# Reshaping a minibinder's interface with 3-dehydroquinate dehydratase

The starting design was an 89-residue helical minibinder that lay against a bacterial 3-dehydroquinate dehydratase, covering a helix and the strand beside it. All structures and outcomes here came from computational prediction and may not reflect real binding.

Target sequence: MATILVLHGPNLNLLGTREPEIYGRETLADIDQKLMTLCLERGHHLHFLQSNAEYELIDRIHDARREGVNFIVINPAAFTHTSVALRDALAGVGIPFVECHLSNVFSREAFRHHSYFSDIAVGVVCGFGSQSYELALQAAFNYLDKNKPEQKHS

Starting binder: SMYEEGYRYVNELTSDDLSELFLYARRVKSAARPGSRLEQLAKQIKATIAKIKYNLNYAGRPAARRKIRKYRRKLRRLLRQGIRELRKQ

Modelled complex:
Amino acid sequence: MATILVLHGPNLNLLGTREPEIYGRETLADIDQKLMTLCLERGHHLHFLQSNAEYELIDRIHDARREGVNFIVINPAAFTHTSVALRDALAGVGIPFVECHLSNVFSREAFRHHSYFSDIAVGVVCGFGSQSYELALQAAFNYLDKNKPEQKHS
Amino acid sequence: SMYEEGYRYVNELTSDDLSELFLYARRVKSAARPGSRLEQLAKQIKATIAKIKYNLNYAGRPAARRKIRKYRRKLRRLLRQGIRELRKQ
């Protein structure tokens, strides 16, 4: 049994109400509830946070180390392209993570092609809408199976 | 059975207890005849547990606490029905 943390960056609280042609009609709550079921099927714990505030995401990552979180799935949203501070938080705690995006960022504006996270992530999943989260979570399961945690968080 | 323990203590089940009950309900679902009432109840029990655990992430919010109470009541009703169906085997 492992603990997984899902982090959602800025504006993802608006999913399902804006730009459904790009991001789909599922709300963030719909996505998180699907991920909860997937984790429960595997006997894992799931926590999540959405924030528009960079410091809240950073502090949550710090808390994740103290809590014994085994894997992070992060959709950094706009912070993908701007946040060295969030990158440094993930690097500093040493928790393995997958970066994900709803859209195919490589098919969009040039400024979306660079990520502060992709070179230190276990992998990147993008372009499958809400399924990007599910695929990222499956990658987390595979990683955890290969690197089985033996202790609960402290 | 774990349904009986869950029914008795439904309002006191911790997040870990809910995870264990979910896995038990999954085993009940897998053993049930496809399309049976037992299978249908096991699916509903699993879904209700997932909703409780989702809202526990937000237990500091009054709206989430109200949903947790609502879903614990639903879970109790479903567990009662599940116990009855298990006894028919």

From the binder's second helix, Phe22 rested on target Leu40 and Glu41, Leu23 covered target Gly43, and Arg26 hydrogen-bonded to the backbone of Glu41. From the third helix, Lys46 formed a salt bridge with Glu41, and Lys53 lay across target Met36 and Leu40. Further along, Tyr54 nestled among target Ala29, Asp32, Gln33 and Phe48. The binder's Asn57 and Tyr58 also met Phe48, with Asn57 hydrogen-bonding to its backbone.

Each trial was built on and compared with the best design so far, called the template.

## Trial 1: F22Y+R26W

Per the model, F22Y+R26W probably impaired recognition of the target severely. Phe22 had covered target Leu40 and Glu41 while Arg26 bonded to the Glu41 backbone, but the variant could not be placed reliably. An added hydroxyl and a bulky indole may have crowded the end of the target helix, though either replacement could have been responsible.

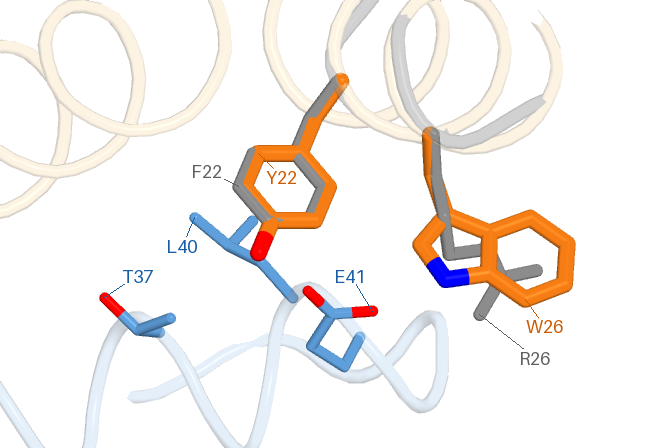
F22Y+R26W laid onto the template's pose near target Thr37, Leu40 and Glu41, with old side chains gray, new ones orange and target residues blue. Dashes in these pictures mark polar contacts in a single prediction; a bond that most other predictions lack is treated as absent in the text.

## Trial 2: Y54W+N57G

In simulations of the complex, the Y54W+N57G variant was predicted to bind far less favorably than the template. No trustworthy arrangement emerged. Tryptophan may have been too large for the tyrosine's niche beside target Gln33 and Phe48. Glycine, meanwhile, removed the amide that bonded to the Phe48 backbone, and it tends to destabilize helices.

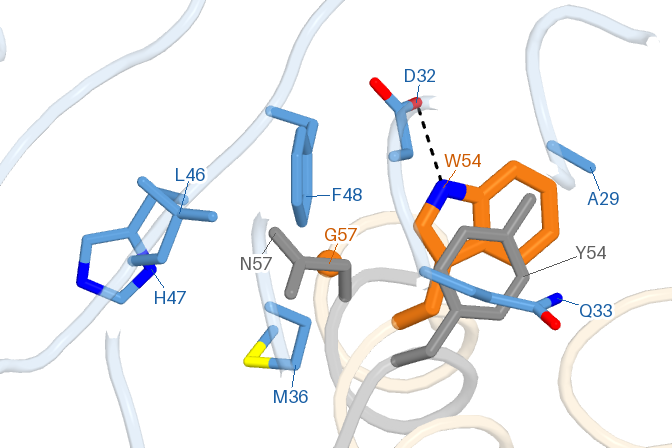
Y54W+N57G with target Ala29, Asp32, Gln33 and Phe48.

## Trial 3: S19A+Q81E

S19A+Q81E made the design a stronger predicted binder. Ser19, on the second helix, had grazed target Leu40 and His45, and Ala19 similarly brushed Met1 and Leu40. Position 81, on the fourth helix, stayed clear of the target with either side chain. These contacts hardly explained the gain, although alanine favors helices and may have suited its greasy neighbors. Both replacements entered the template.

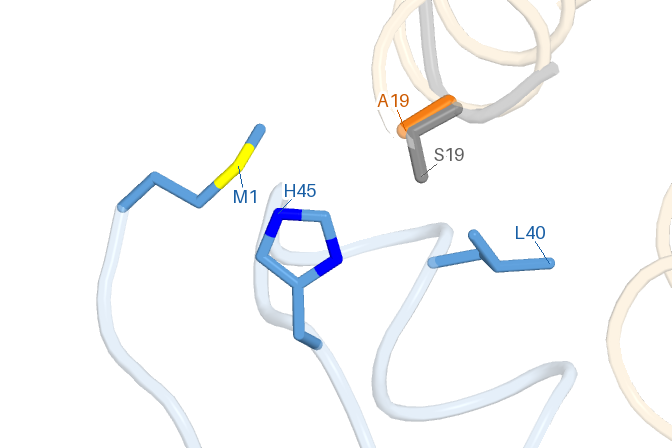
S19A near target Met1, Leu40 and His45.

## Trial 4: K53I

According to the model, K53I probably impaired recognition. Isoleucine met target Met36 and Leu40 just as lysine had, but a salt bridge that the template's Arg26 made with target Glu41 disappeared. Lysine's long, flexible hydrocarbon stem may have fitted this patch better than a short, branched side chain. Lys53 stayed.

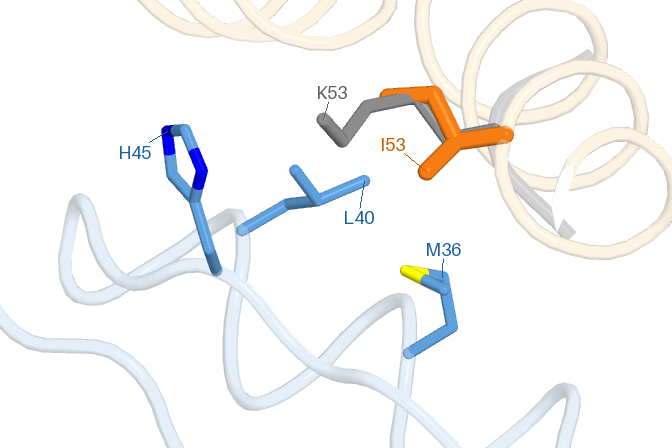
K53I beside target Met36, Leu40 and His45.

## Trial 5: S15A+N57Q

The S15A+N57Q variant was predicted to bind less favorably than the template. Ala15 gave up serine's faint contact with target His45. Gln57 kept the interactions with target Phe48 and added a hydrogen bond to the Leu46 backbone.

Elsewhere, the binder lost Asp16's hydrogen bond to target His45, Leu23's contact with Gly43 and Arg26's salt bridge with Glu41. That pattern suggested the second helix had shifted.

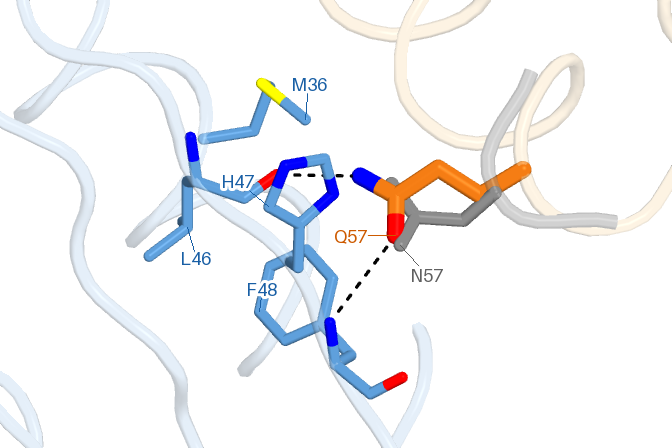
N57Q, from the paired variant, near target Leu46, His47 and Phe48.

## Trial 6: N57Q

On its own, N57Q left the design a weaker predicted binder. Glutamine again bonded to the backbones of target Leu46 and Phe48, so an extra hydrogen bond was no guarantee of improvement. Its additional methylene may have made for a strained fit against the strand. The second-helix losses of trial 5 did not recur, hinting that they involved S15A.

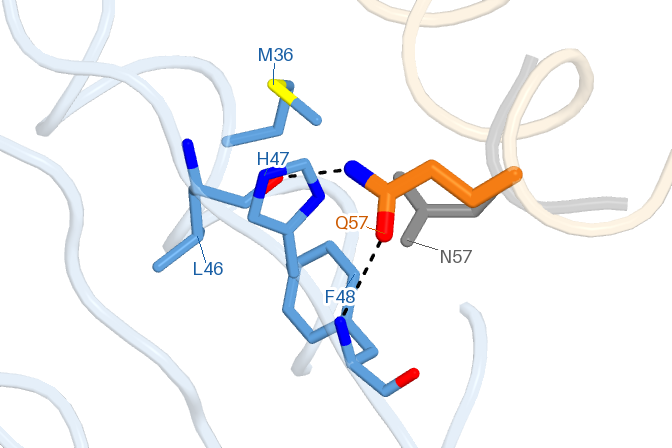
N57Q alone, facing target Met36, Leu46, His47 and Phe48.

## Trial 7: F22V+Y58L

The model indicated that F22V+Y58L probably impaired recognition greatly. It found no dependable placement for the variant. Aromatic rings had been removed at both ends of the interface, one from over target Leu40 and Glu41 and the other from beside Phe48. Valine was plausibly too short to replace Phe22, but this trial could not separate the two effects.

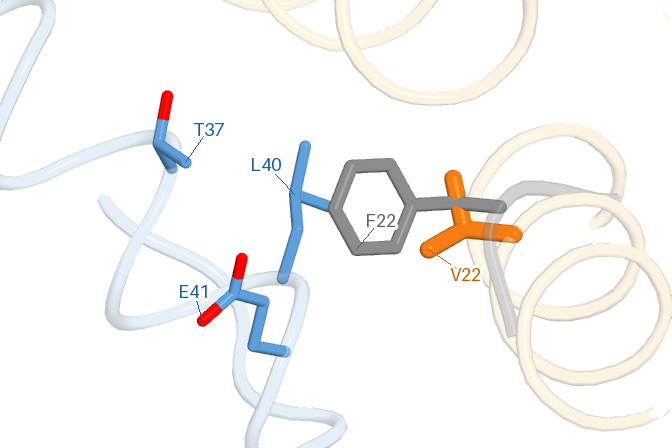
F22V near target Thr37, Leu40 and Glu41.

## Trial 8: Y58F

In the simulated complex, the Y58F variant was predicted to bind more favorably than the template. The ring still leaned on target Phe48, and the binder's Lys53 gained a hydrogen bond to target His45. Since only a hydroxyl had been removed, this spot appeared to prefer a purely nonpolar partner. Phe58 joined Ala19 and Glu81 in the template.

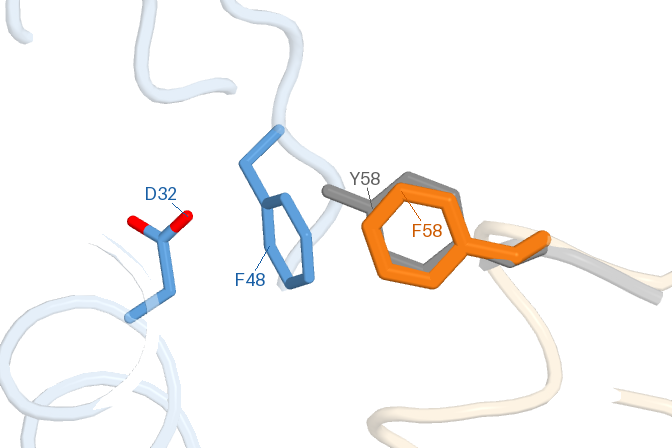
Y58F beside target Asp32 and Phe48.

## Trial 9: Y54R+N57Y

Y54R+N57Y produced a much weaker predicted binder. Its position on the target was too uncertain for new contacts to be read. Arginine might have seemed a good partner for target Asp32, but it sacrificed the ring that also met Ala29, Gln33 and Phe48. At the same time, tyrosine put considerable bulk where a small amide had approached the target strand.

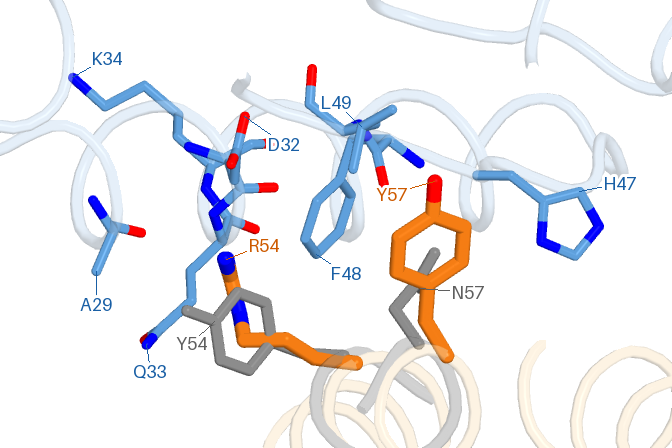
Y54R+N57Y laid onto the template's pose near target Asp32, Gln33, His47 and Phe48.

## Trial 10: L23M+K46E

Per the model, L23M+K46E probably weakened recognition. Methionine only skimmed target Leu40, Glu41 and Gly43, whereas leucine had sat firmly on Gly43. Glu46 lost the salt bridge to target Glu41, unsurprisingly for two like charges. The binder's Arg26 moved against Glu41, which evidently did not compensate.

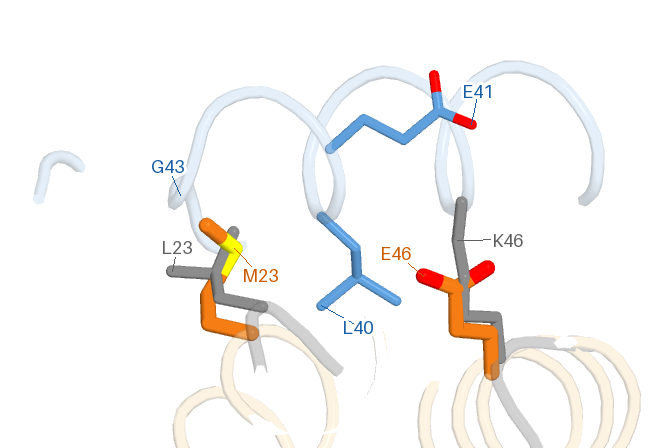
L23M+K46E near target Leu40, Glu41 and Gly43.

## Trial 11: L23M+R26Q

Computed binding was less favorable for L23M+R26Q than for the template. Met23 again made only glancing contact, here with target Leu40 and Gly43. Gln26 lay against target Glu41 and bonded to its backbone, which was more than Arg26 did in this template, but the binder's Lys53 lost its bond to His45. The removal of a positive charge near Glu41 and the looser cover over Gly43 were both plausible costs.

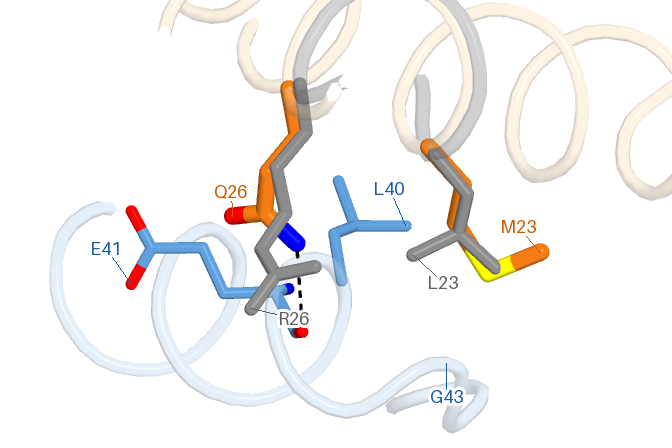
L23M+R26Q around target Leu40, Glu41 and Gly43.

## Trial 12: A19G+N57F

A19G+N57F was predicted to leave the design a far weaker binder. Glycine abandoned alanine's light contacts with target Met1, Leu40 and His45. Phe57 touched target Met36, His47 and Phe48, but its ring could not hydrogen-bond to the strand. The binder's Asp16 and Lys53 also let go of His45, and Leu23 left Gly43. Added nonpolar contact at one end thus came with a broad loosening at the other.

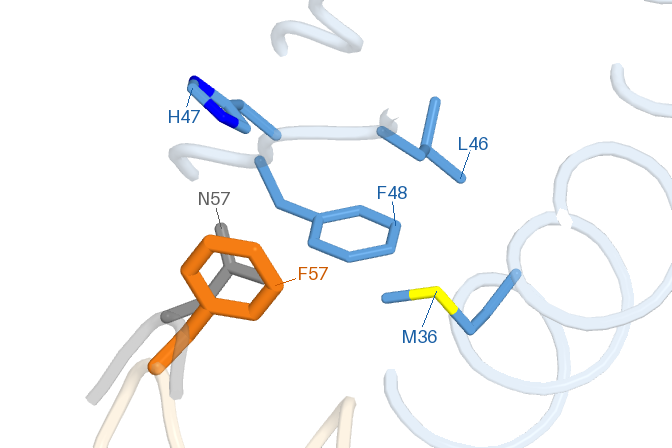
N57F against target Met36, His47 and Phe48.

## Trial 13: F22H+F58V

By the model's estimate, F22H+F58V probably impaired recognition sharply. His22 kept the contacts with target Leu40 and Glu41 and even bonded to the Leu40 backbone. Val58 still reached target Phe48, while the binder's Lys53 lost its bond to His45. Both new side chains offered less hydrophobic surface, which may have mattered more than keeping the same neighbors.

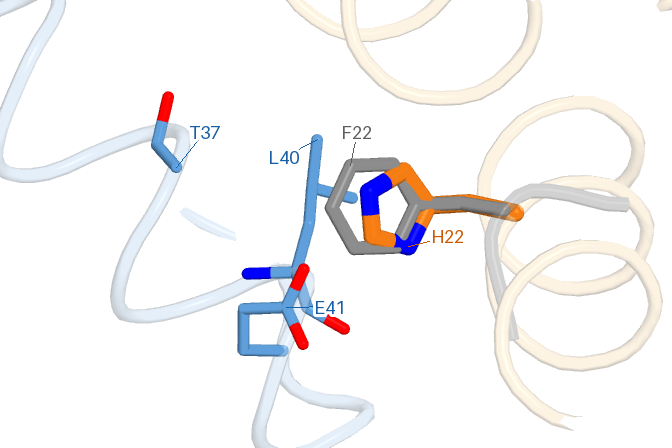
F22H beside target Thr37, Leu40 and Glu41.

## Trial 14: D16H+N57Y

From the simulations, the D16H+N57Y variant was expected to bind much less favorably than the template. Asp16, on the second helix, had hydrogen-bonded to target His45, but histidine made no lasting contact. Tyr57 lay against target His47 and Phe48 and retained a bond to the Phe48 backbone. As in trial 12, the binder's Leu23 left Gly43 and Lys53 released His45, so a ring at position 57 may have levered the binder out of place.

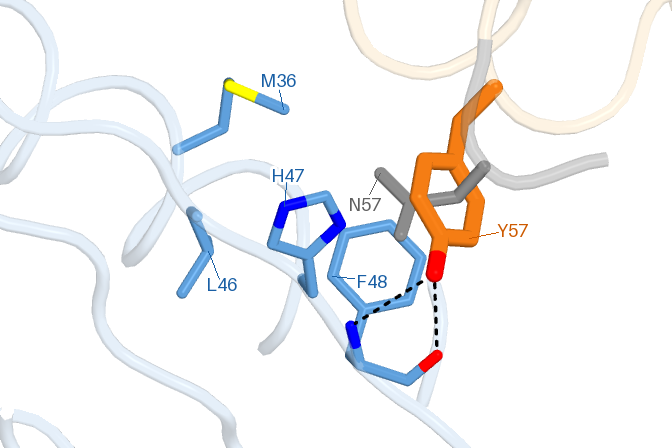
N57Y near target Leu46, His47 and Phe48.

## Trial 15: L23M+K53L

L23M+K53L left the design a weaker binder in the prediction. Met23 once more traded leucine's solid contact with target Gly43 for light touches around it. Leu53 covered target Met36 and Leu40 but had no amino group to bond with His45. Alongside K53I, this suggested that hydrophobicity alone was not enough at position 53, although L23M may have contributed.

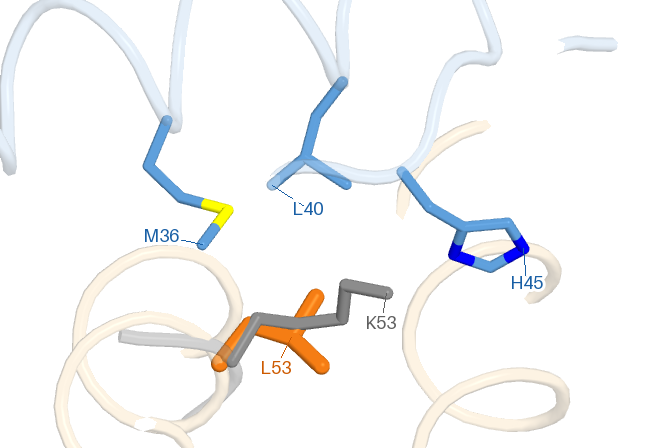
K53L near target Met36, Leu40 and His45.

## Trial 16: F22I+R26K

The model suggested that F22I+R26K probably damaged recognition badly. The variant had no credible docked arrangement. Lysine preserved the charge of Arg26, which only grazed target Glu41 in this template. Suspicion therefore fell mainly on exchanging the flat ring over Leu40 and Glu41 for a branched side chain, though that replacement was not tested alone.

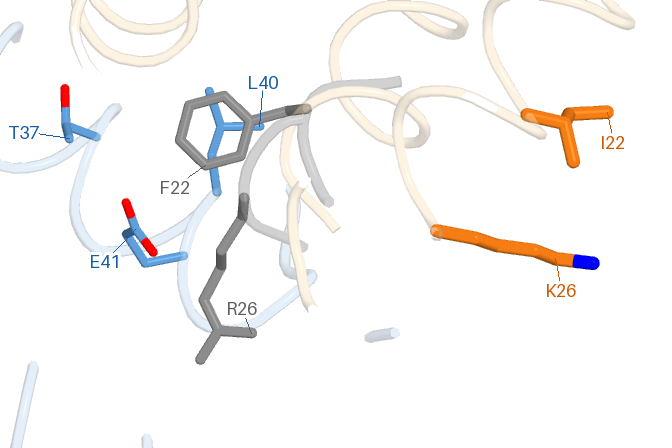
F22I+R26K laid onto the template's pose near target Thr37, Leu40 and Glu41.

## Trial 17: K46R+F58W

In the modelled complex, the K46R+F58W variant was predicted to bind far less favorably than the template. Arg46 kept the salt bridge with target Glu41, and Trp58 still met Phe48, but the binder's Leu23 came away from Gly43. The contacts did little to explain so large a drop. Either larger side chain might have disturbed how the helices sat.

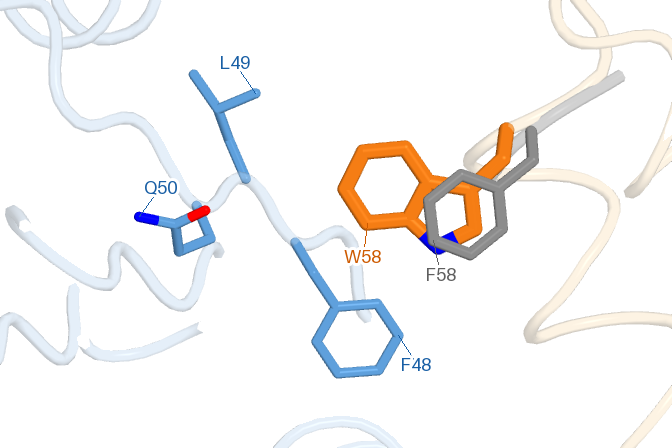
F58W beside target Phe48, Leu49 and Gln50.

## Trial 18: A19M+F58L

A19M+F58L made the design a stronger predicted binder. Where alanine had scarcely reached the target, Met19 settled against Leu40, Gly43, His44 and His45. Leu58 maintained contact with target Phe48, and the binder's Asn57 gained a bond to the Leu46 backbone and contact with His47.

Methionine plausibly filled unused space, while leucine may have let Asn57 approach the strand more closely, but neither was isolated. Leucine's acceptability here also pointed to F22V as the likelier problem in trial 7. Both replacements were kept.

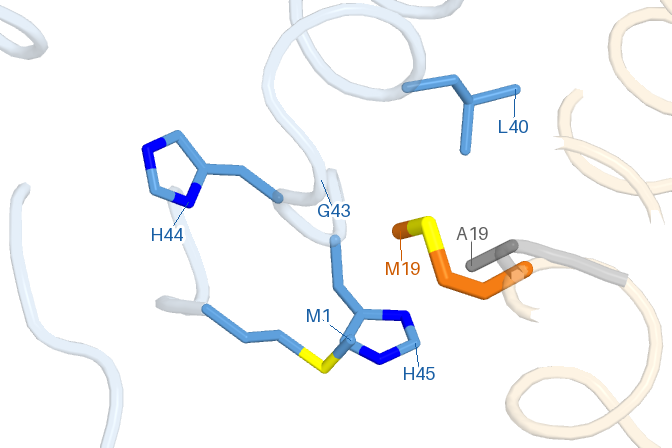
A19M among target Met1, Leu40, Gly43, His44 and His45.

## The best design overall

The design from trial 18 came out on top. It carried S19M+Y58L+Q81E relative to the start and was predicted to bind far more favorably, with a confidently modelled interface.

Final binder: SMYEEGYRYVNELTSDDLMELFLYARRVKSAARPGSRLEQLAKQIKATIAKIKYNLNLAGRPAARRKIRKYRRKLRRLLREGIRELRKQ

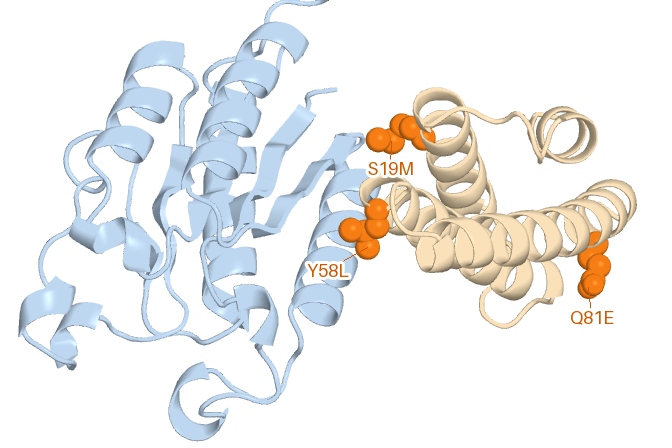
The whole final complex, with the target pale blue, the binder pale orange and side chains that differ from the start shown as orange spheres.

## What this target wants from a binder

Around the end of the target helix, the predictions favored hydrophobic cover: Phe22 over Leu40 and Glu41, Leu23 over Gly43, and a long, flexible Met19 reaching from Leu40 to His45. Every variant that changed position 22 or 23 fared worse, although each carried a second replacement. The preferred polar partners were Asp16 for target His45, and Arg26 and Lys46 for target Glu41.

On the binder's third helix, the predictions favored Lys53 across target Met36 and Leu40, and Tyr54 between the target helix and Phe48. They also favored the compact amide of Asn57 against the strand's backbone, and a medium-sized nonpolar residue, leucine or phenylalanine, at position 58 beside Phe48.

The choices to avoid, judging from these predictions, were isoleucine at position 53, glutamine at 57 and a ring hydroxyl at 58. Evidence from paired replacements also argued against rings at 57, valine or tryptophan at 58, glycine in the contacting helices, and an acidic residue facing target Glu41. Throughout, a new hydrogen bond counted for little unless the rest of the interface still fitted.